# Substitutions in a minibinder for the mercuric resistance operon regulatory protein

Our target, the bacterial mercuric resistance operon regulatory protein: MEQFTIGKLARRAGVGVETVRFYERRGLIKKPSVKEGFRKYSEEAVRRIRFIKRAQDLGFTLKEINGLMALNANPRSTCSDVRSQTEAKMKEVEEKIRDLKRIKKSLKHLFIACEESKEAMAHCEILNCFEPDGKCK

Our starting design, a 90-residue minibinder: SLYDEFLEAAENLGVEDEELKEFLWDQIGILVEDAEDEGLTKATKTVTLNGKTFFLELDRIKNTVIVTNIKTGVAVLLDFDKGTAVQINQ

The site combined helical target residues, including Ile6, Gly7, Lys8, Arg11, Arg21 and Arg25, with loop residues, including Phe4, Thr5, Lys31, Val34, Gly37, Phe38 and Arg39. The binder met it mainly with its second helix, home to every substitution unless I say otherwise.

All structures and outcomes were computed, and none was checked by experiment. Each mutant was built on and compared with the incumbent, the best design up to that point.

## p.Phe23Asp

We began with p.Phe23Asp, which was predicted to be neutral. The binder's Phe23 had rested against target Arg21, and aspartate made a salt bridge there instead. Meanwhile, binder Glu19 lost a backbone hydrogen bond with that arginine, so gains and losses may have cancelled. The starting design stayed.

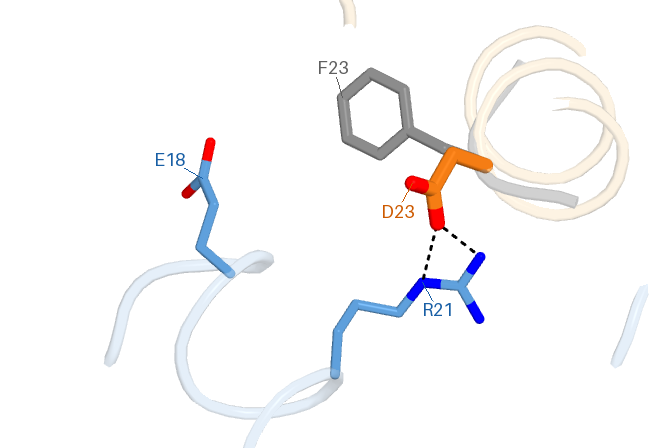
Here is p.Phe23Asp near target Glu18 and Arg21, with the old side chain gray, the new one orange and target residues blue. Only one of the repeated predictions is pictured each time, with dashes for its possible hydrogen bonds; only those that persist from model to model count as bonds in the text.

## p.Glu19Arg and p.Trp25Phe

With p.Glu19Arg and p.Trp25Phe, predicted binding was far weaker. Binder Glu19 had paired with target Arg25, while binder Trp25 had lain against the target's Gly37 and Phe38. Reversing a charge and shrinking a ring could each disturb such contacts, but the mutant had no reliable pose to show what had happened. It was dropped.

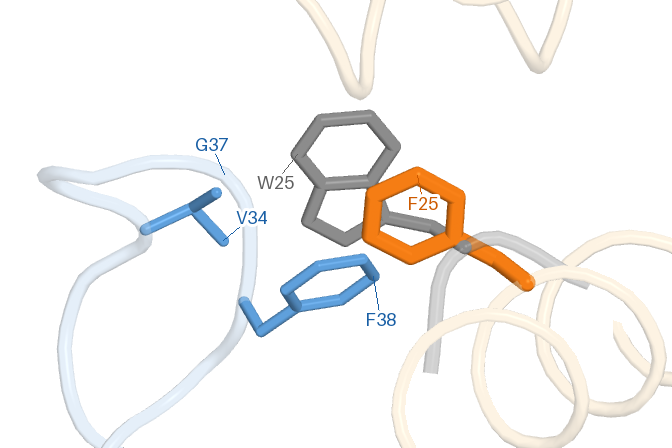
This is p.Trp25Phe beside target Val34, Gly37 and Phe38.

## p.Leu31Ile

After p.Leu31Ile, computed binding was essentially unchanged. Neither isomer touched the target consistently, which probably explains the indifference. Binder Trp25 did gain contact with target Val34 and a hydrogen bond to the backbone of Gly37, but the incumbent held its place.

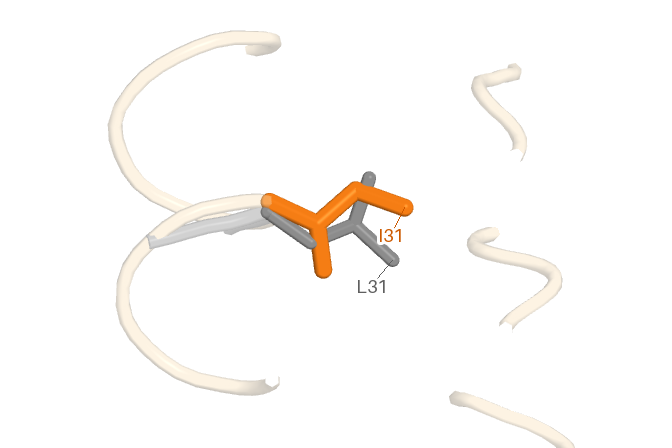
Here p.Leu31Ile has no target residue close enough to be drawn.

## p.Glu22Lys and p.Glu33Asp

Combining p.Glu22Lys and p.Glu33Asp sent computed binding sharply down, and the mutant could not be placed with confidence. Binder Glu22 had formed salt bridges with target Lys31 and Arg39, which a lysine would be expected to repel. Binder Glu33 had nestled among target Phe4, Thr5 and Lys8, hydrogen-bonding to the threonine's side chain and backbone, and aspartate might fall short of them. Either could have been responsible, and neither was kept.

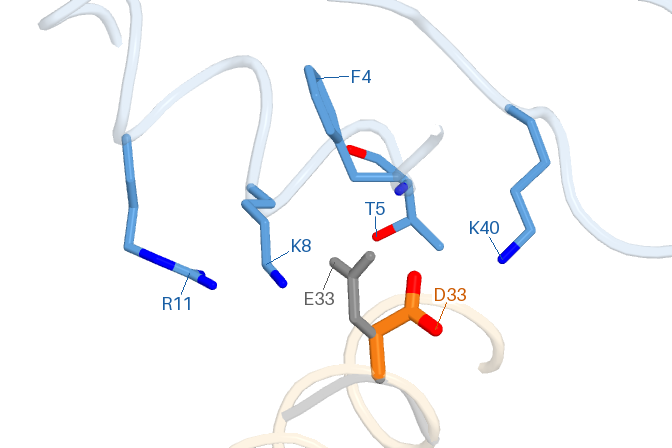
With the mutant laid onto the earlier pose, p.Glu33Asp appears near target Phe4, Thr5, Lys8 and Arg11.

## p.Glu19Arg and p.Phe23Asp

The pair p.Glu19Arg and p.Phe23Asp was predicted to be neutral, leaving the incumbent in place. Binder Arg19 now sat close to the like charge of target Arg25, where glutamate had made a salt bridge, while binder Asp23 paired with target Arg21. Notice that an apparently unfavorable charge was tolerated here, so Arg19 alone seems a poor explanation for the earlier collapse.

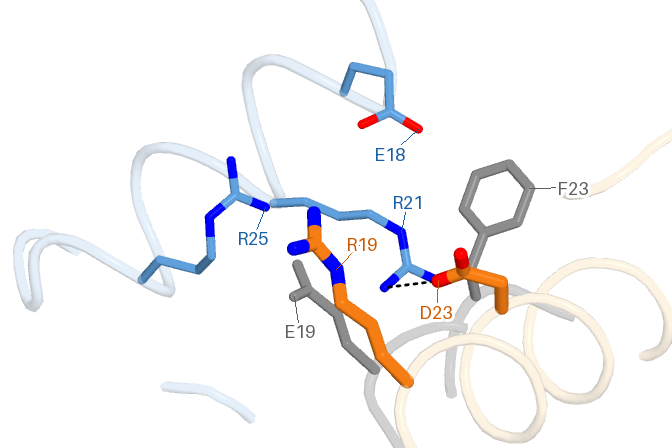
We see p.Glu19Arg and p.Phe23Asp with target Glu18, Arg21 and Arg25.

## p.Glu33Lys

The p.Glu33Lys mutant was predicted to bind far more weakly and was discarded. No dependable pose remained, and this time one substitution was responsible. Lysine cannot accept hydrogen bonds as glutamate had from target Thr5, and it would bring positive charge toward target Lys8. I infer that this spot needed a well-placed carboxylate.

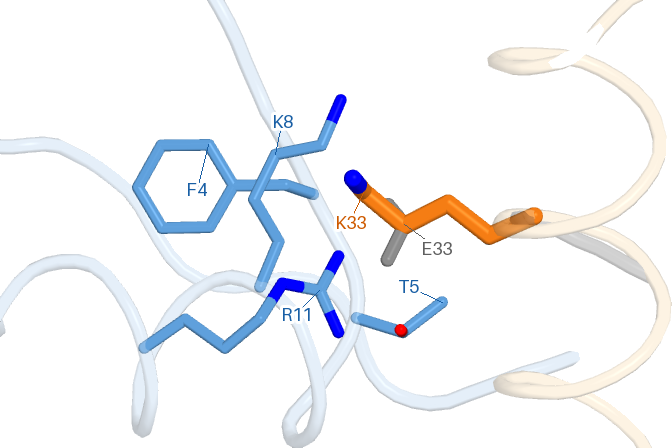
Laid onto the earlier pose, p.Glu33Lys is shown with target Phe4, Thr5, Lys8 and Arg11.

## p.Phe23Asp and p.Trp25Phe

Predicted binding held steady with p.Phe23Asp and p.Trp25Phe, so nothing was carried forward. Binder Phe25 covered target Gly37 and Phe38, as tryptophan had, and also reached Val34. Binder Asp23 and Glu22 both paired with target Arg21, while Glu19 lost its backbone hydrogen bond there. A smaller aromatic apparently sufficed. Both halves of the p.Glu19Arg and p.Trp25Phe mutant had now been tolerated alongside Asp23, and the contacts left its collapse unexplained.

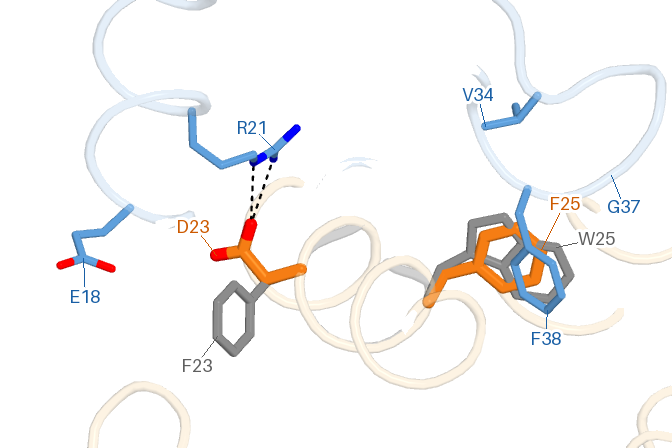
These are p.Phe23Asp and p.Trp25Phe among target Arg21, Val34, Gly37 and Phe38.

## p.Glu22Arg and p.Asp26Asn

Together, p.Glu22Arg and p.Asp26Asn were predicted to be strongly deleterious, and they were set aside without a credible pose. Binder Glu22 had paired with target Lys31 and Arg39, and binder Asp26 with Arg21 and Arg39. Reversing one charge and erasing the other plausibly removed the attraction to this basic patch, though we cannot divide the blame.

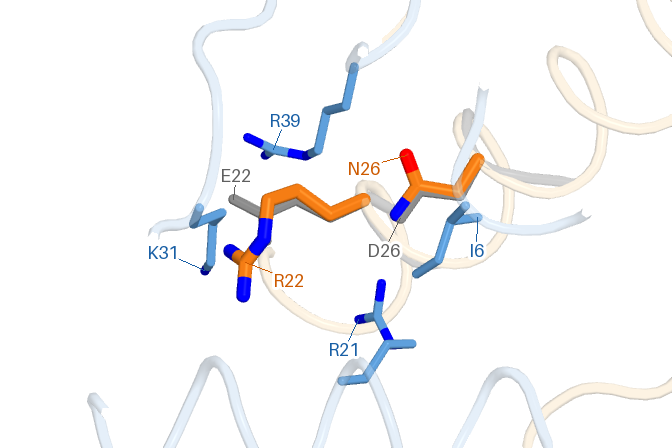
The mutant laid onto the earlier pose shows p.Glu22Arg and p.Asp26Asn near target Ile6, Arg21, Lys31 and Arg39.

## p.Asp26Glu and p.Asp34Asn

Computed binding went down with p.Asp26Glu and p.Asp34Asn, and the incumbent stayed. The longer binder Glu26 retained target Ile6 and Arg21 but lost the salt bridge with Arg39. Uncharged Asn34 only grazed target Arg11, aspartate's former partner. Binder Glu19 exchanged its hydrogen bond with target Arg21 for a salt bridge, which apparently did not compensate. Both reach and charge may have mattered.

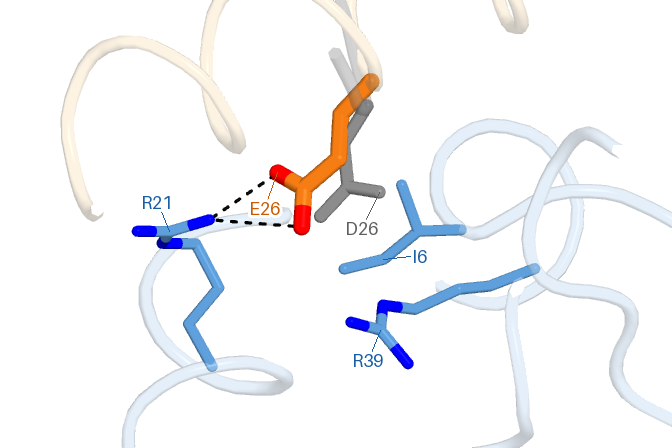
This view shows p.Asp26Glu with target Ile6, Arg21 and Arg39.

## p.Phe23Gln and p.Trp25Met

For p.Phe23Gln and p.Trp25Met, predicted binding was weaker, and neither was retained. Binder Gln23 still leaned on target Arg21, and Met25 on Gly37 and Phe38. Elsewhere, binder Tyr3 in the first helix gained a hydrogen bond to target Arg39, while Asp26 lost its salt bridge to that residue and Glu19 its hydrogen bond with Arg21. Those losses may account for the result, or flexible methionine may have covered the target's loop less well than a ring.

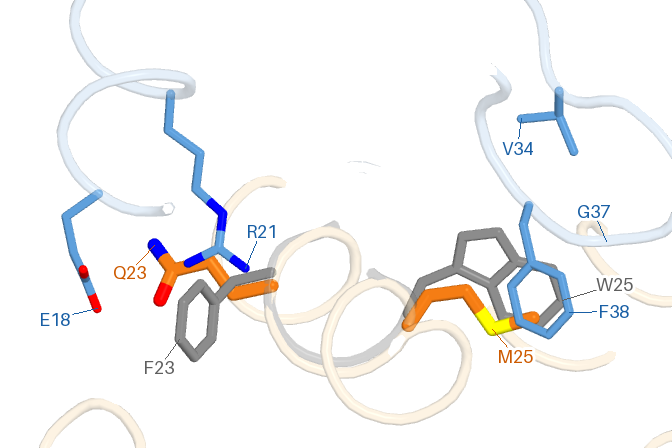
Here are p.Phe23Gln and p.Trp25Met beside target Arg21, Val34, Gly37 and Phe38.

## p.Asp26Val and p.Ile30Val

Introducing p.Asp26Val and p.Ile30Val made predicted binding much weaker, with no trustworthy pose, so the incumbent stood. Valine could not replace binder Asp26's salt bridges to target Arg21 and Arg39, and it offered less surface than Ile30 had against target Ile6 and Gly7. It also favors helices poorly. Any of these effects could have contributed.

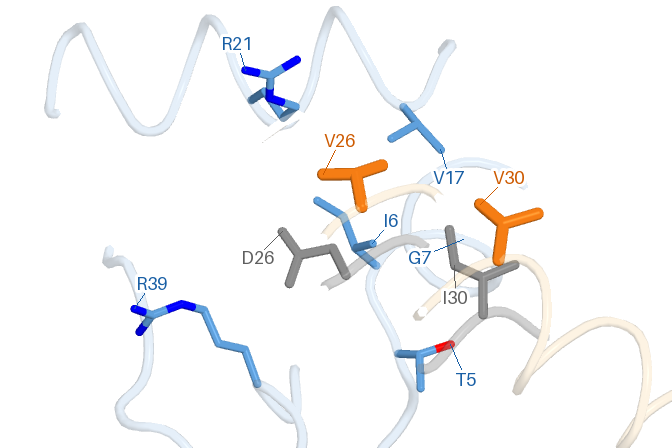
We see p.Asp26Val and p.Ile30Val with target Ile6, Gly7, Arg21 and Arg39.

## p.Gln27Glu and p.Ile28Gln

With p.Gln27Glu and p.Ile28Gln, computed binding went down steeply, and the pair was rejected. Binder Gln27 had made no lasting contact, whereas Ile28 had pressed against target Phe38. A polar amide would suit that aromatic surface less well, making it my suspect, but the pose was uncertain and neither substitution was tested alone.

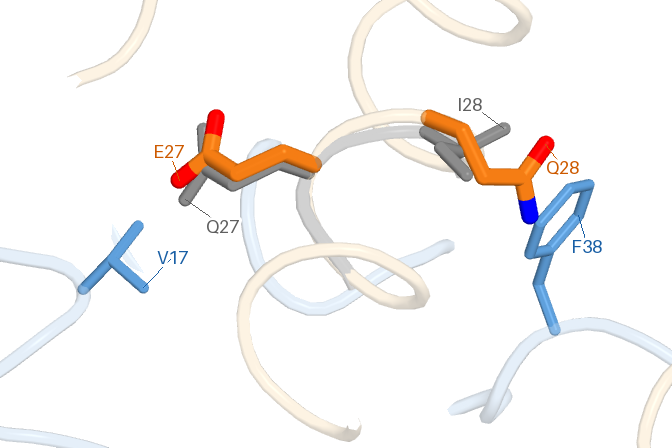
Laid onto the earlier pose, p.Gln27Glu and p.Ile28Gln appear with target Val17 and Phe38.

## p.Gln27Asp and p.Asn69Tyr

The mutant carrying p.Gln27Asp and p.Asn69Tyr was predicted to bind more tightly and became the incumbent. Binder Asp27 just brushed target Arg21, where glutamine had held no steady contact, and Glu19 lost its hydrogen bond with that arginine. Position 69, in the binder's third strand, had no stable target contact before or after. Extra negative charge near the arginine may have helped, but the contacts explained little, and neither substitution can claim the credit.

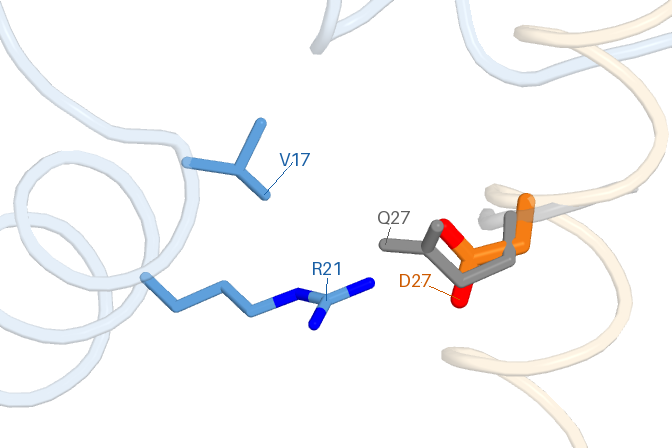
This is p.Gln27Asp near target Val17 and Arg21.

## p.Trp25Phe

On the new incumbent, p.Trp25Phe alone was predicted to be neutral. Binder Trp25 here donated a hydrogen bond to the backbone of target Gly37. Phenylalanine lacked that donor but kept the packing against Gly37 and Phe38, suggesting that aromatic coverage mattered more than the bond. Tryptophan remained.

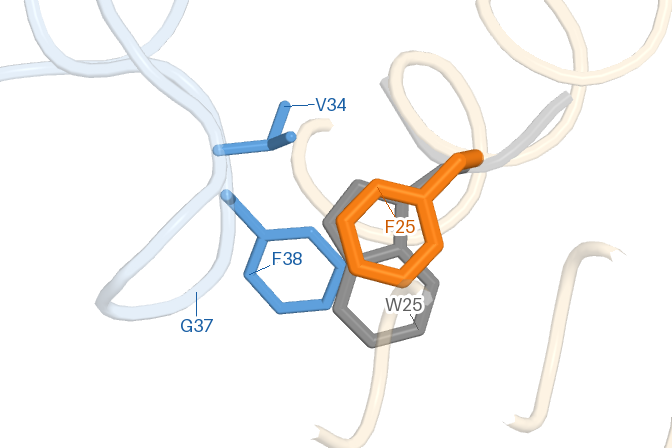
Here p.Trp25Phe lies beside target Val34, Gly37 and Phe38.

## p.Ile30Gln and p.Val32Phe

The combination of p.Ile30Gln and p.Val32Phe was predicted to be deleterious and was not kept. Binder Gln30 still touched target Gly7 but had lost Ile6. Phe32 met target Phe38, as valine had, and binder Trp25 gained contact with Val34. Losing the hydrophobic contact with Ile6 was a plausible cause, although the bulkier ring could also have hurt.

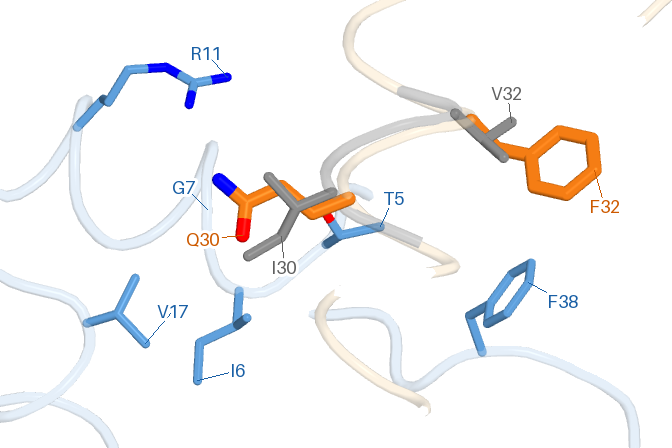
These are p.Ile30Gln and p.Val32Phe with target Ile6, Gly7 and Phe38.

## p.Ile28Leu and p.Ile30Gln

Pairing p.Ile28Leu with p.Ile30Gln gave weaker predicted binding, so the incumbent stayed. Binder Leu28 preserved the contact with target Phe38, while Gln30 again kept Gly7 and lost Ile6. The same loss with different partners pointed toward a hydrophobic preference at position 30, though p.Ile30Gln was never isolated.

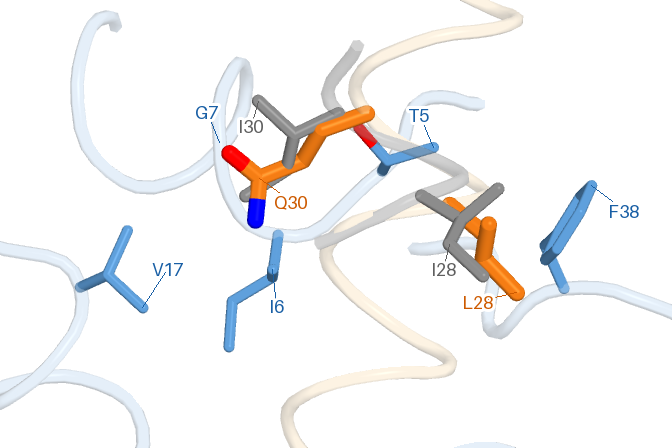
We see p.Ile28Leu and p.Ile30Gln near target Ile6, Gly7 and Phe38.

## p.Phe23Asp

Made on the incumbent carrying Asp27 and Tyr69, p.Phe23Asp was predicted to be beneficial and was carried forward. Phenylalanine had only packed against target Arg21; aspartate did so too, adding a salt bridge and a backbone hydrogen bond. Binder Glu19, Glu22 and Asp26 also settled against target Arg25, Lys31 and Arg39, respectively. This substitution had been neutral on the starting design, so its value seemed to depend on the background, perhaps because neighboring Asp27 helped position the arginine.

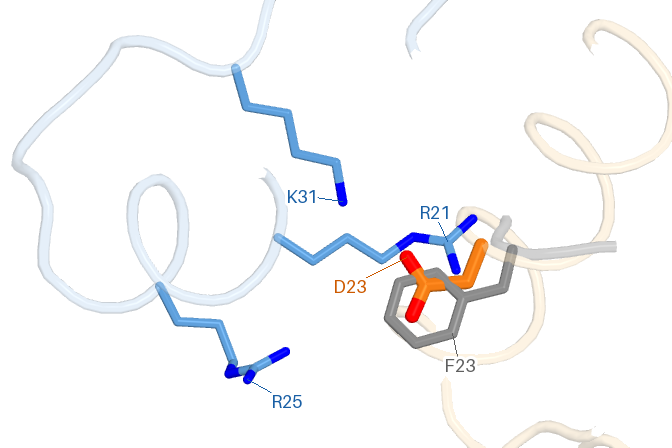
This view shows p.Phe23Asp with target Arg21, Arg25 and Lys31.

## What this target wants from a binder

The best design carried p.Phe23Asp, p.Gln27Asp and p.Asn69Tyr. Its predicted binding was far stronger than the starting design's, with a confidently modelled interface.

Its sequence: SLYDEFLEAAENLGVEDEELKEDLWDDIGILVEDAEDEGLTKATKTVTLNGKTFFLELDRIKNTVIVTYIKTGVAVLLDFDKGTAVQINQ

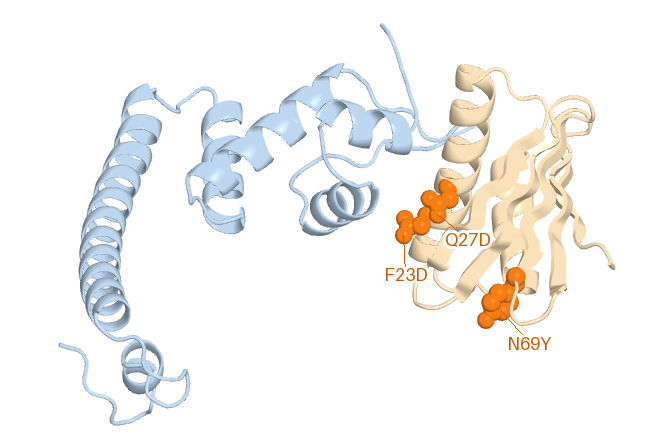
The whole final complex shows the target in pale blue, the binder in pale orange and the side chains changed from the start as orange spheres.

The predictions favored an acidic second helix facing the target's basic residues. In the final complex, binder Asp23 and Asp27 paired with target Arg21, Glu22 with Lys31 and Arg39, Asp26 with Arg39, Asp34 with Arg11, and Asp37 with Lys8. The clearest single case was binder Glu33, hydrogen-bonded to target Thr5. Binder Glu19 paired with target Arg25 but seemed less essential.

They also favored hydrophobic cover for the remaining surface: tryptophan or phenylalanine at binder position 25 over target Gly37 and Phe38, isoleucine at 30 against Ile6, and nonpolar side chains at 28 and 32 against Phe38. Binder Phe80, in a loop, also touched target Phe38, and Tyr3 touched Val34, though neither was varied.

What the predictions disfavored was lysine at binder position 33 and, on evidence from paired substitutions only, positive charge at 22, replacing the aspartates at 26 and 34, shortening Glu33, and glutamine at 28 or 30. They also suggested that a neutral substitution deserves another try once its neighbors have changed.